# Fitting a minibinder to the MGS-like domain of PurH

A protein surface that mixes hydrocarbon, exposed backbone and charge makes several demands at once. A binder must cover the nonpolar side chains without crowding them, and it must replace the hydrogen bonds that polar groups lose when water leaves. The MGS-like domain of the bifunctional purine biosynthesis protein PurH from Caldicellulosiruptor saccharolyticus presents such a surface, here to a 65-residue minibinder. All structures and binding outcomes below are computed predictions, not assay measurements.

Target sequence: MTKKAIISVYNKDGILEFAKELKNLGYEIISTGGTMKYLKENRIDVINISDVTNFPEILDGRVKTLHPNIHAGILAIKDNEEHVKTLNDLNISTIDMVVVNLYPFKETIFRENVAFEDVIENIDIGGPTMLRAAAKNFKYITVII

Starting binder: QFVLKTQKELENAAKFVKKMEKIEDRGGPIEEGLAVFRKTLEKHKDDPDLVEFLKMLFPSYFLFQ

This is the structural model for those sequences.
Amino acid sequence: MTKKAIISVYNKDGILEFAKELKNLGYEIISTGGTMKYLKENRIDVINISDVTNFPEILDGRVKTLHPNIHAGILAIKDNEEHVKTLNDLNISTIDMVVVNLYPFKETIFRENVAFEDVIENIDIGGPTMLRAAAKNFKYITVII
Amino acid sequence: QFVLKTQKELENAAKFVKKMEKIEDRGGPIEEGLAVFRKTLEKHKDDPDLVEFLKMLFPSYFLFQ
Repeated sequence: MTKKAIISVYNKDGILEFAKELKNLGYEIISTGGTMKYLKENRIDVINISDVTNFPEILDGRVKTLHPNIHAGILAIKDNEEHVKTLNDLNISTIDMVVVNLYPFKETIFRENVAFEDVIENIDIGGPTMLRAAAKNFKYITVII
Repeated sequence: QFVLKTQKELENAAKFVKKMEKIEDRGGPIEEGLAVFRKTLEKHKDDPDLVEFLKMLFPSYFLFQ
């Protein structure tokens, strides 16, 4: 089974070199949004998360990683034959690594002239939700921040 | 710089998530979730890498700090 990493980062410093090392190790990279655009522009082969879910990014990107196919891939117990069979029957790939860093929310709310609406829009939901799933399945998931 | 989370950090995170999910699943009041959040961060205050990781898991509770 080819190992799979989800990469979704706000701060892209060093992500290109990291992604190249993952590809050298034989990982497939799943990504979305600005992270995917940046990696593709720098000639890193990545899978769009919408191709994994068969569901488009909607609501201005507020819904992109919040899908059962992503979370089942993160939560599957890889030594459990029933879990593996279920994922295979549903055409869901297991996930081996989650690479997430979050928007620097604290620094954003201390900016001069920040509107409340901008603060709310910058609350990240997808990243923390994937991190919680990965922590729950810590025996099988590598987490990089 | 990319930081690998250790098995111990992930195990502590899993315990924290379990406590928070239990409160959420029964519809517990926000104050109960905040208490667990604050207590967990204080418990691990001497491990700033773990504290920052735990904060990332529930950013909405961080707003109430």

The binder lays its N-terminal segment along a target strand, while its helices 1, 3 and 4 cover the neighboring surface. Each mutant is built on and compared with the reference, the best design so far, which at first is the starting binder.

## 1. E11K/F58Y

Binder Glu11, in helix 1, rests against target Phe138, and loop residue Phe58 lies on target Arg132. The mutant is predicted to gain affinity and becomes the reference. Lys11 and Tyr58 keep the same partners, and binder Gln7 gains a hydrogen bond to the backbone of target Phe138. Tyrosine's electron-rich ring may suit the arginine, but the two edits cannot be credited separately.

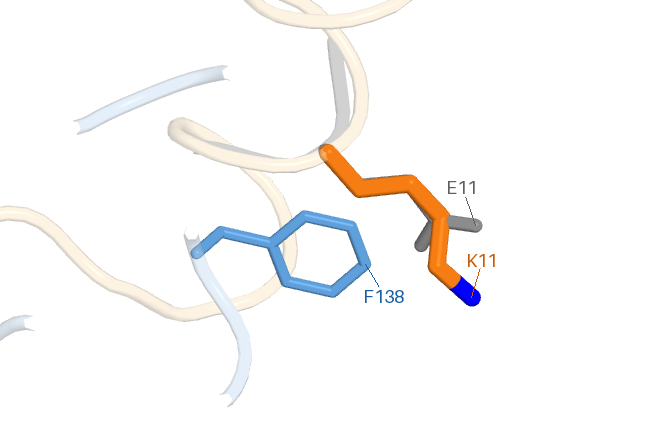
E11K beside target Phe138, with the old side chain gray, the new one orange and target residues blue. In every panel, a dashed line is a polar contact in that particular model; the text goes by what most predictions agree on, which may be fewer bonds.

## 2. K5S/L10P

Binder Lys5 pairs its backbone with target Val143 and lies against Val143 and Ile145. Leu10, in helix 1, contacts target Phe138 and Val143. Set against the reference, the mutant is a far weaker predicted binder, with no reliable placement on the target. Serine offers little nonpolar surface, and proline interrupts helical hydrogen bonding, so either edit could be responsible.

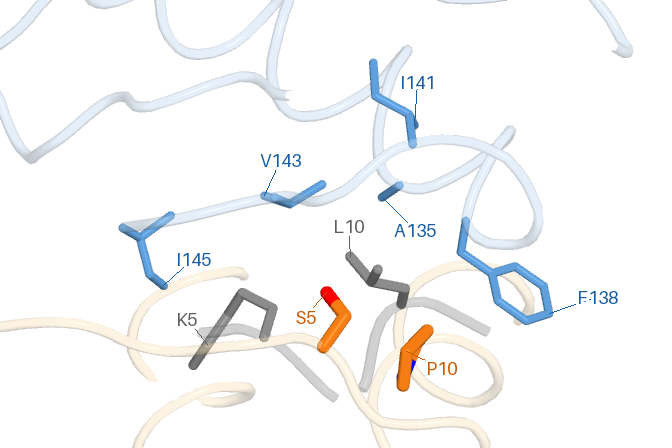
L10P and K5S near target Phe138, Val143 and Ile145.

## 3. Q7R/K11E

Binder Gln7 hydrogen-bonds to the backbone of target Phe138, while Lys11 leans on that residue. The computed verdict on binding is no change, and the reference stays. Arg7 trades the hydrogen bond for packing, Glu11 keeps its contact, and binder Glu21 settles against target Lys136. Neither the bond nor a positive charge at position 11 seems essential, although the edits could offset each other.

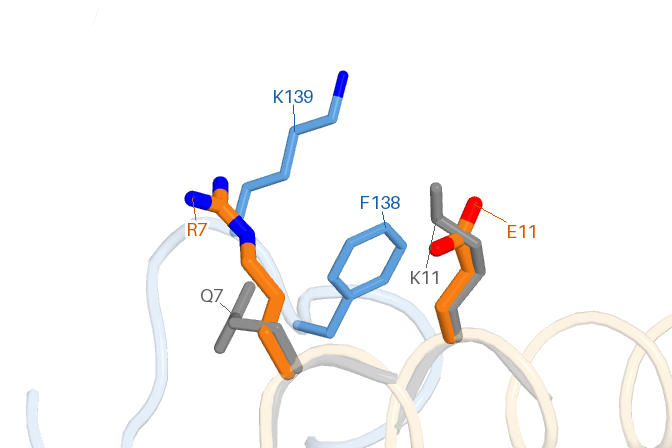
Q7R and K11E beside target Phe138 and Lys139.

## 4. K5M

Binder Lys5 holds a charged side chain over target Val143 and Ile145. After K5M, the binder is predicted to hold the target more tightly, and this mutant becomes the reference. Met5 preserves the backbone pairing and both contacts. Binder Val3, Phe53 and Leu63 also gain contacts with target Ile145, Ala135 and Ile109, respectively. Methionine probably suits this nonpolar strand because it offers similar reach without a charge that needs water.

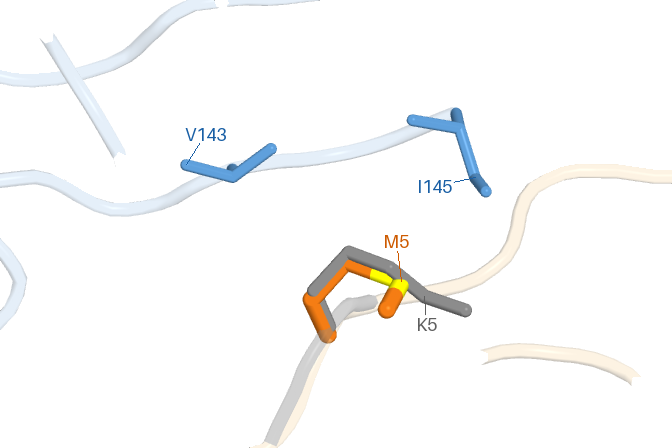
K5M beside target Val143 and Ile145.

## 5. L63N

Binder Leu63, in helix 4, touches target Phe105 and Ile109. The edit seems not to matter for predicted binding and is not retained. Asn63 keeps only the Phe105 contact, while binder Phe64 joins it there and Ala14 meets target Phe138. This end of the interface apparently tolerates a polar residue, perhaps because a neighbor compensates.

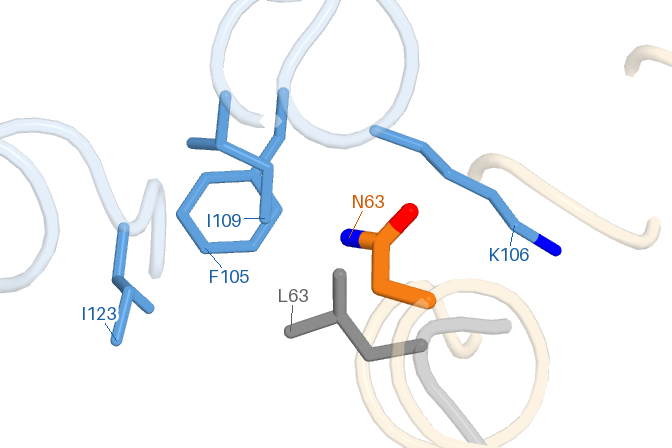
L63N near target Phe105, Lys106 and Ile109.

## 6. Q7L/A14I

Binder Gln7 bonds to and packs against target Phe138. Ala14, also in helix 1, only grazes target Ala135, Lys136 and Phe138. The mutant is expected to bind much more weakly than the reference, and the model finds no convincing complex. Since the Gln7 hydrogen bond was dispensable in mutant 3, suspicion falls on the branched isoleucine, which may not fit where alanine does.

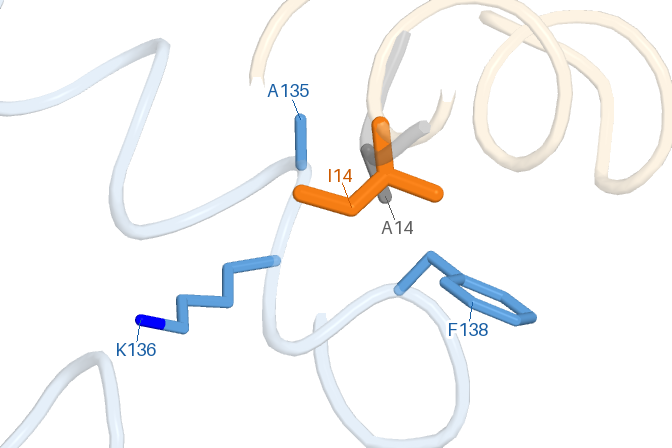
A14I facing target Ala135, Lys136 and Phe138.

## 7. L10F/A14L

Binder Leu10 sits against target Phe138 and Val143, and Ala14 lies one helical turn away, just brushing the target. The mutant is predicted to lose much of its affinity. Again no dependable bound structure emerges. Enlarging two residues on one helical face plausibly pushes helix 1 off the target, though the pair does not reveal which matters more.

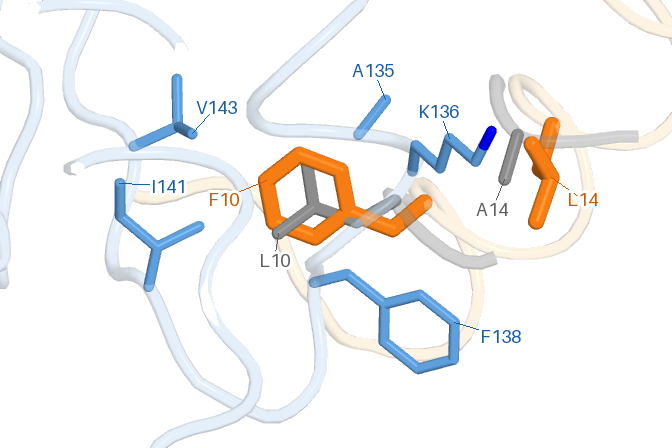
L10F and A14L near target Ala135, Lys136, Phe138 and Val143.

## 8. V3A

Binder Val3 makes a backbone hydrogen bond with target Ile145 and also packs against it. Compared with the reference, the mutant is a weaker binder in the prediction and is set aside. Ala3 keeps the hydrogen bond but loses the packing. The two missing methyl groups thus appear to add something that backbone pairing alone does not supply.

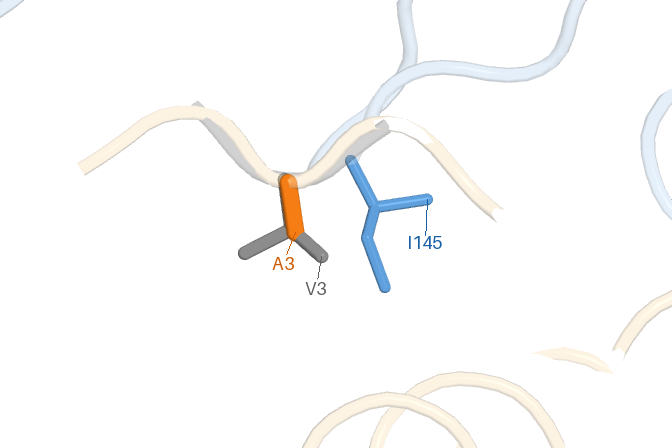
V3A beside target Ile145.

## 9. L10K/K11R

Binder Leu10 contacts target Phe138 and Val143, and Lys11 contacts target Phe138. Predicted binding is steady, so the reference stands. Lys10 keeps both contacts and hydrogen-bonds to the backbone of target Phe138 and Ile141. Arg11 stays on Phe138, but binder Gln7 loses its hold there. Lysine's flexible stem can apparently stand in for leucine while its tip finds polar partners.

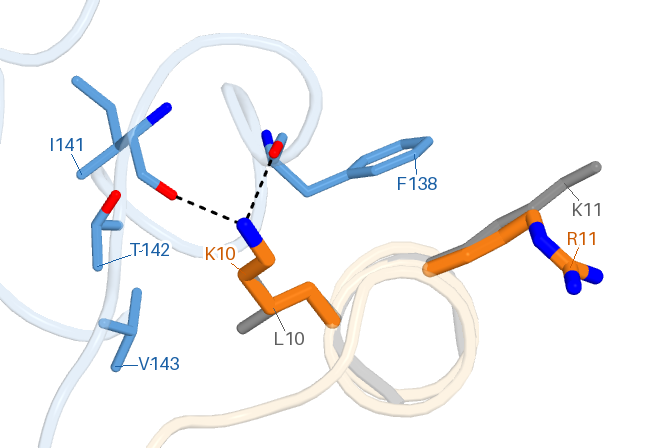
L10K and K11R near target Phe138, Ile141 and Val143.

## 10. A14M

Binder Ala14 makes only glancing contact with target Ala135, Lys136 and Phe138. With this single edit, the modelled grip is far looser than that of the reference, even though Met14 packs against target Ala135 and Lys136. Together with the isoleucine and leucine mutants, this suggests that helix 1 needs a close approach here. A lightly touching residue does not necessarily mark an empty pocket.

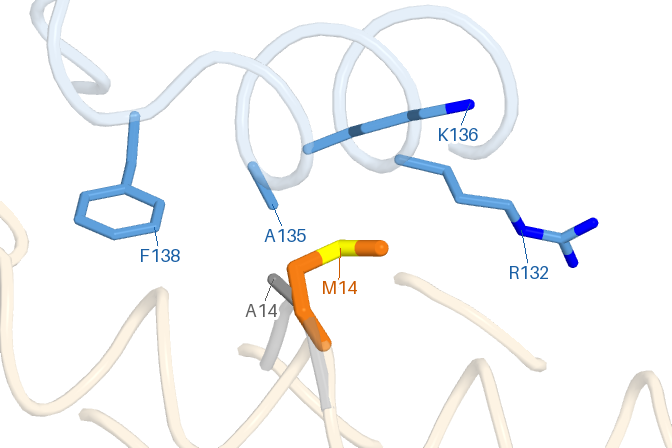
A14M among target Arg132, Ala135, Lys136 and Phe138.

## 11. F2S/L4K/M5A

Binder Phe2 nestles among target Gly14, Ile15, Phe18 and Ile144. Leu4 skims the target strand from Thr142 to Ile144, and Met5 covers target Val143 and Ile145. These edits seem to hurt predicted binding severely, leaving no trustworthy pose. They strip much of the nonpolar surface from the binder's N-terminal segment, which probably anchors the complex, but their individual shares are unknown.

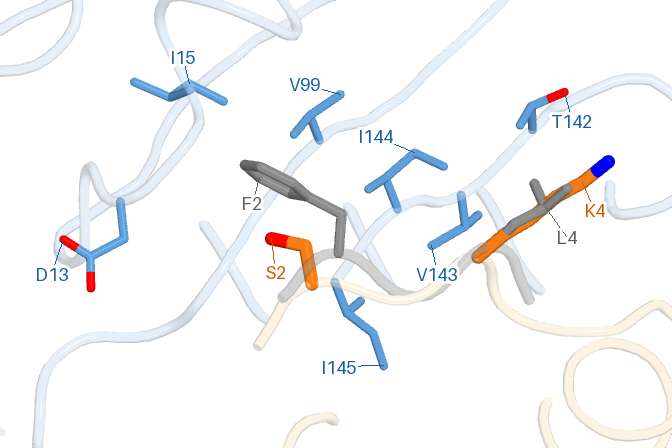
F2S and L4K near target Ile15, Val99, Val143 and Ile144.

## 12. A13S/Y58Q

Binder Ala13, in helix 1, lightly touches target Ala135, and Tyr58 lies against target Arg132. The mutant is expected to show far weaker binding than the reference. Ser13 sits much as alanine did, but Gln58 hardly reaches the arginine, and binder Leu57 loses its backbone hydrogen bond to it. Loss of the aromatic ring is the likelier cause, although serine could also destabilize helix 1.

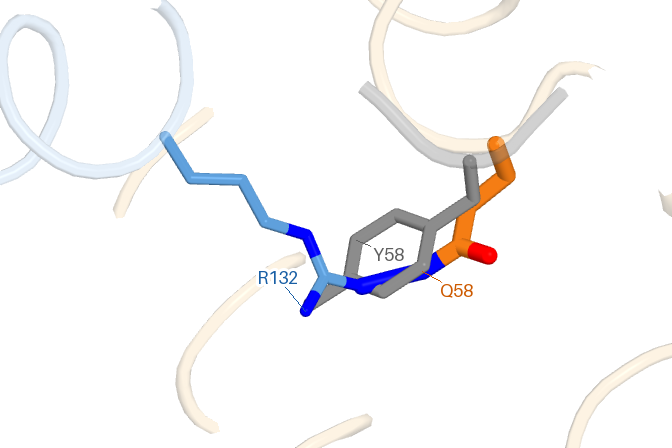
Y58Q beside target Arg132.

## 13. L4A/F53L/L57T

Binder Leu4 lies loosely along the target strand. In helix 3, Phe53 contacts target Leu131, Ala135, Val143 and Ile145, while Leu57 contacts target Leu131 and Arg132. The mutant is predicted to keep the affinity of the reference and is not adopted. Ala4 still grazes the strand, Leu53 retains target Leu131 and Ile145, and Thr57 preserves both contacts and the backbone bond to Arg132. Smaller side chains seem adequate while these central contacts survive.

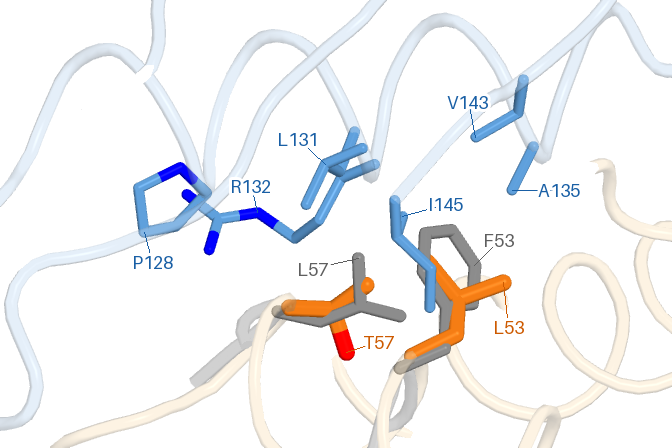
F53L and L57T near target Leu131, Arg132, Ala135 and Ile145.

## 14. L10F

Binder Leu10 fits against target Phe138 and Val143. Measured against the reference by prediction, the mutant is a much weaker binder. Phe10 reaches target Ala134 and Ala135 as well, but binder Val17 loses contact with target Arg132, and Phe53 with Ala135. A rigid ring may displace its neighbors where leucine or flexible lysine does not. This edit alone could therefore account for the result of mutant 7.

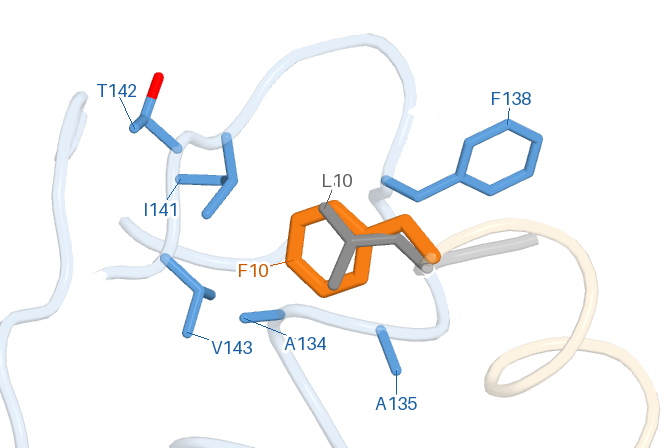
L10F near target Ala134, Ala135, Phe138 and Val143.

## 15. M5L

Binder Met5 pairs with the backbone of target Val143 and covers Val143 and Ile145. The verdict on computed binding is unchanged, and methionine stays. Leu5 reproduces these interactions, although the distant contact between binder Leu63 and target Ile109 lapses. The position seems to want a sizable nonpolar side chain, with no special need for sulfur.

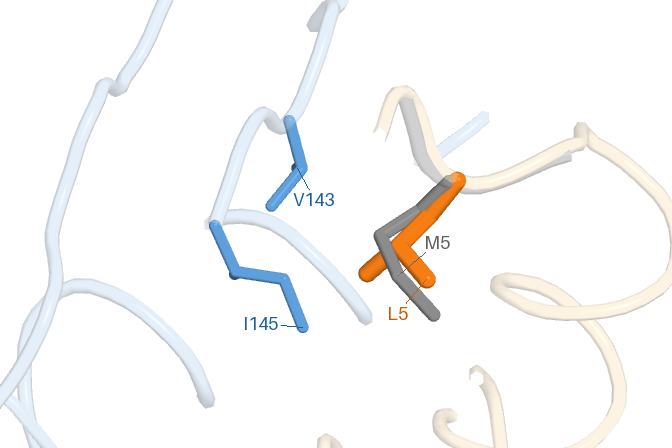
M5L beside target Val143 and Ile145.

## 16. A14G/F53L/F64L

Binder Ala14 brushes target Ala135, Lys136 and Phe138, and Phe53 contacts target Leu131, Ala135, Val143 and Ile145. Phe64, in helix 4, has no consistent partner. After these edits, the binder is predicted to hold on more tightly, and all three enter the reference.

Gly14 still just touches the target, Leu53 keeps target Leu131 and Ile145, and Leu64 remains free. Binder Glu21 gains packing on target Lys136, while Val3 loses its packing and Gln7 its hydrogen bond. Glycine may let helix 1 sit closer, consistent with the results for larger residues there, but no edit is isolated and the contacts do not clearly explain the gain.

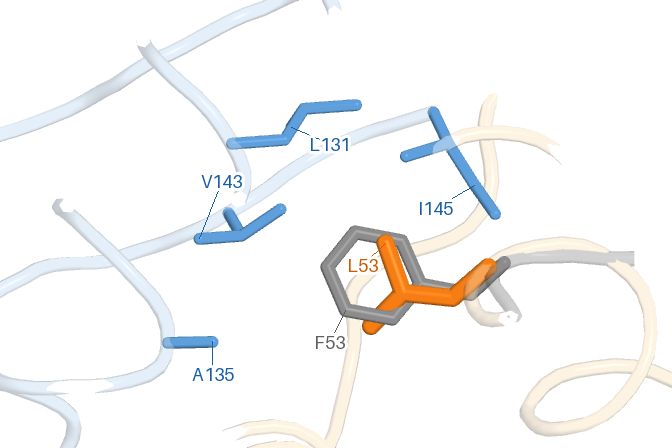
F53L near target Leu131, Ala135, Val143 and Ile145.

## 17. K8E

Binder Lys8, in helix 1, makes no lasting contact with the target. The edit appears to have no bearing on predicted binding and is not kept. Glu8 is equally uninvolved, as fits a position that probably faces water and can carry either charge.

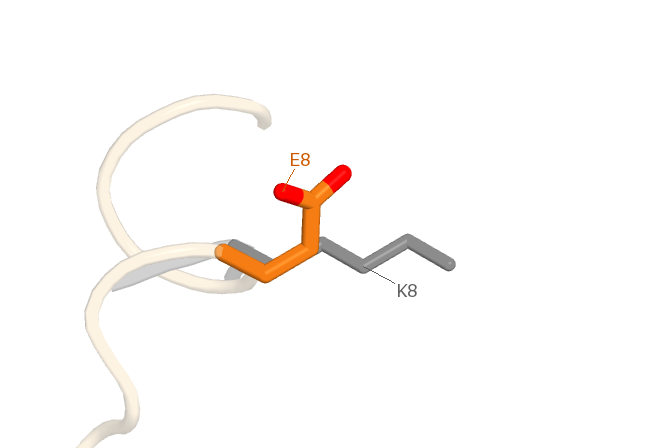
K8E, with no target residue close enough to be drawn.

## 18. P59F

Binder Pro59, at the start of helix 4, rests on target Pro128. The mutant is expected to bind far more weakly than the reference. Phe59 contacts target Phe105 instead, and binder Tyr61 meets target Arg132. Meanwhile binder Leu53 loses target Ile145, and Met56 loses target Val100 and Asn101. Proline's compact ring and restricted backbone probably set the turn that keeps helices 3 and 4 seated.

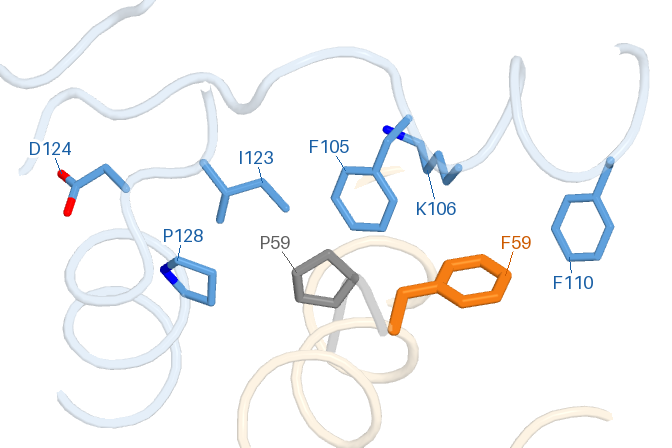
P59F near target Phe105, Lys106 and Pro128.

## What this target wants

The best design is mutant 16, which carries K5M/E11K/A14G/F53L/F58Y/F64L. It is predicted to bind far better than the starting binder, and its interface is modelled with confidence.

Final binder: QFVLMTQKELKNAGKFVKKMEKIEDRGGPIEEGLAVFRKTLEKHKDDPDLVELLKMLYPSYFLLQ

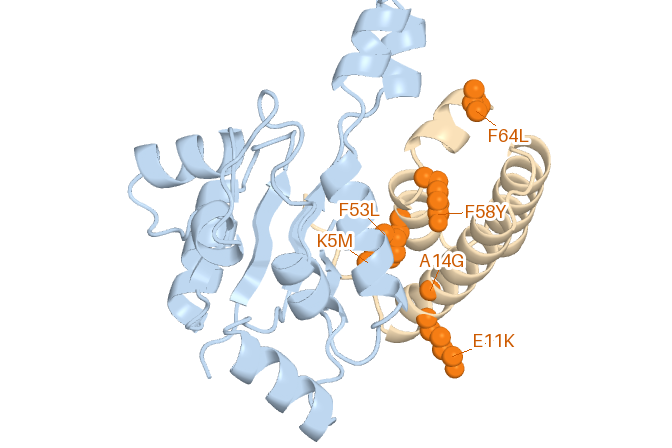
The final complex, with the target pale blue, the binder pale orange and side chains that differ from the start as orange spheres.

The predictions favor a nonpolar N-terminal segment whose backbone pairs with target Val143 and Ile145. Binder Phe2 occupies the patch around target Ile15 and Phe18, valine is preferred to alanine at position 3, and methionine or leucine to lysine at position 5. In helix 1, they favor leucine at position 10 against target Phe138 and Val143, with lysine a possible alternative, and alanine or glycine at position 14. Binder Glu21 forms a salt bridge with target Lys136, though its value is untested.

Binder Leu53, Met56 and Leu57 cover target Leu131, with the backbone of residue 57 bonded to target Arg132. The predictions appear to favor an aromatic ring at position 58 against that arginine, followed by proline against target Pro128. Binder positions 8, 11 and 63 look permissive.

The changes they disfavor are phenylalanine at position 10 or 59, a large side chain at position 14, and wholesale loss of nonpolar surface at the N-terminus. On this target, additional contacts are predicted to be a poor bargain when they crowd the binder out of those it already makes.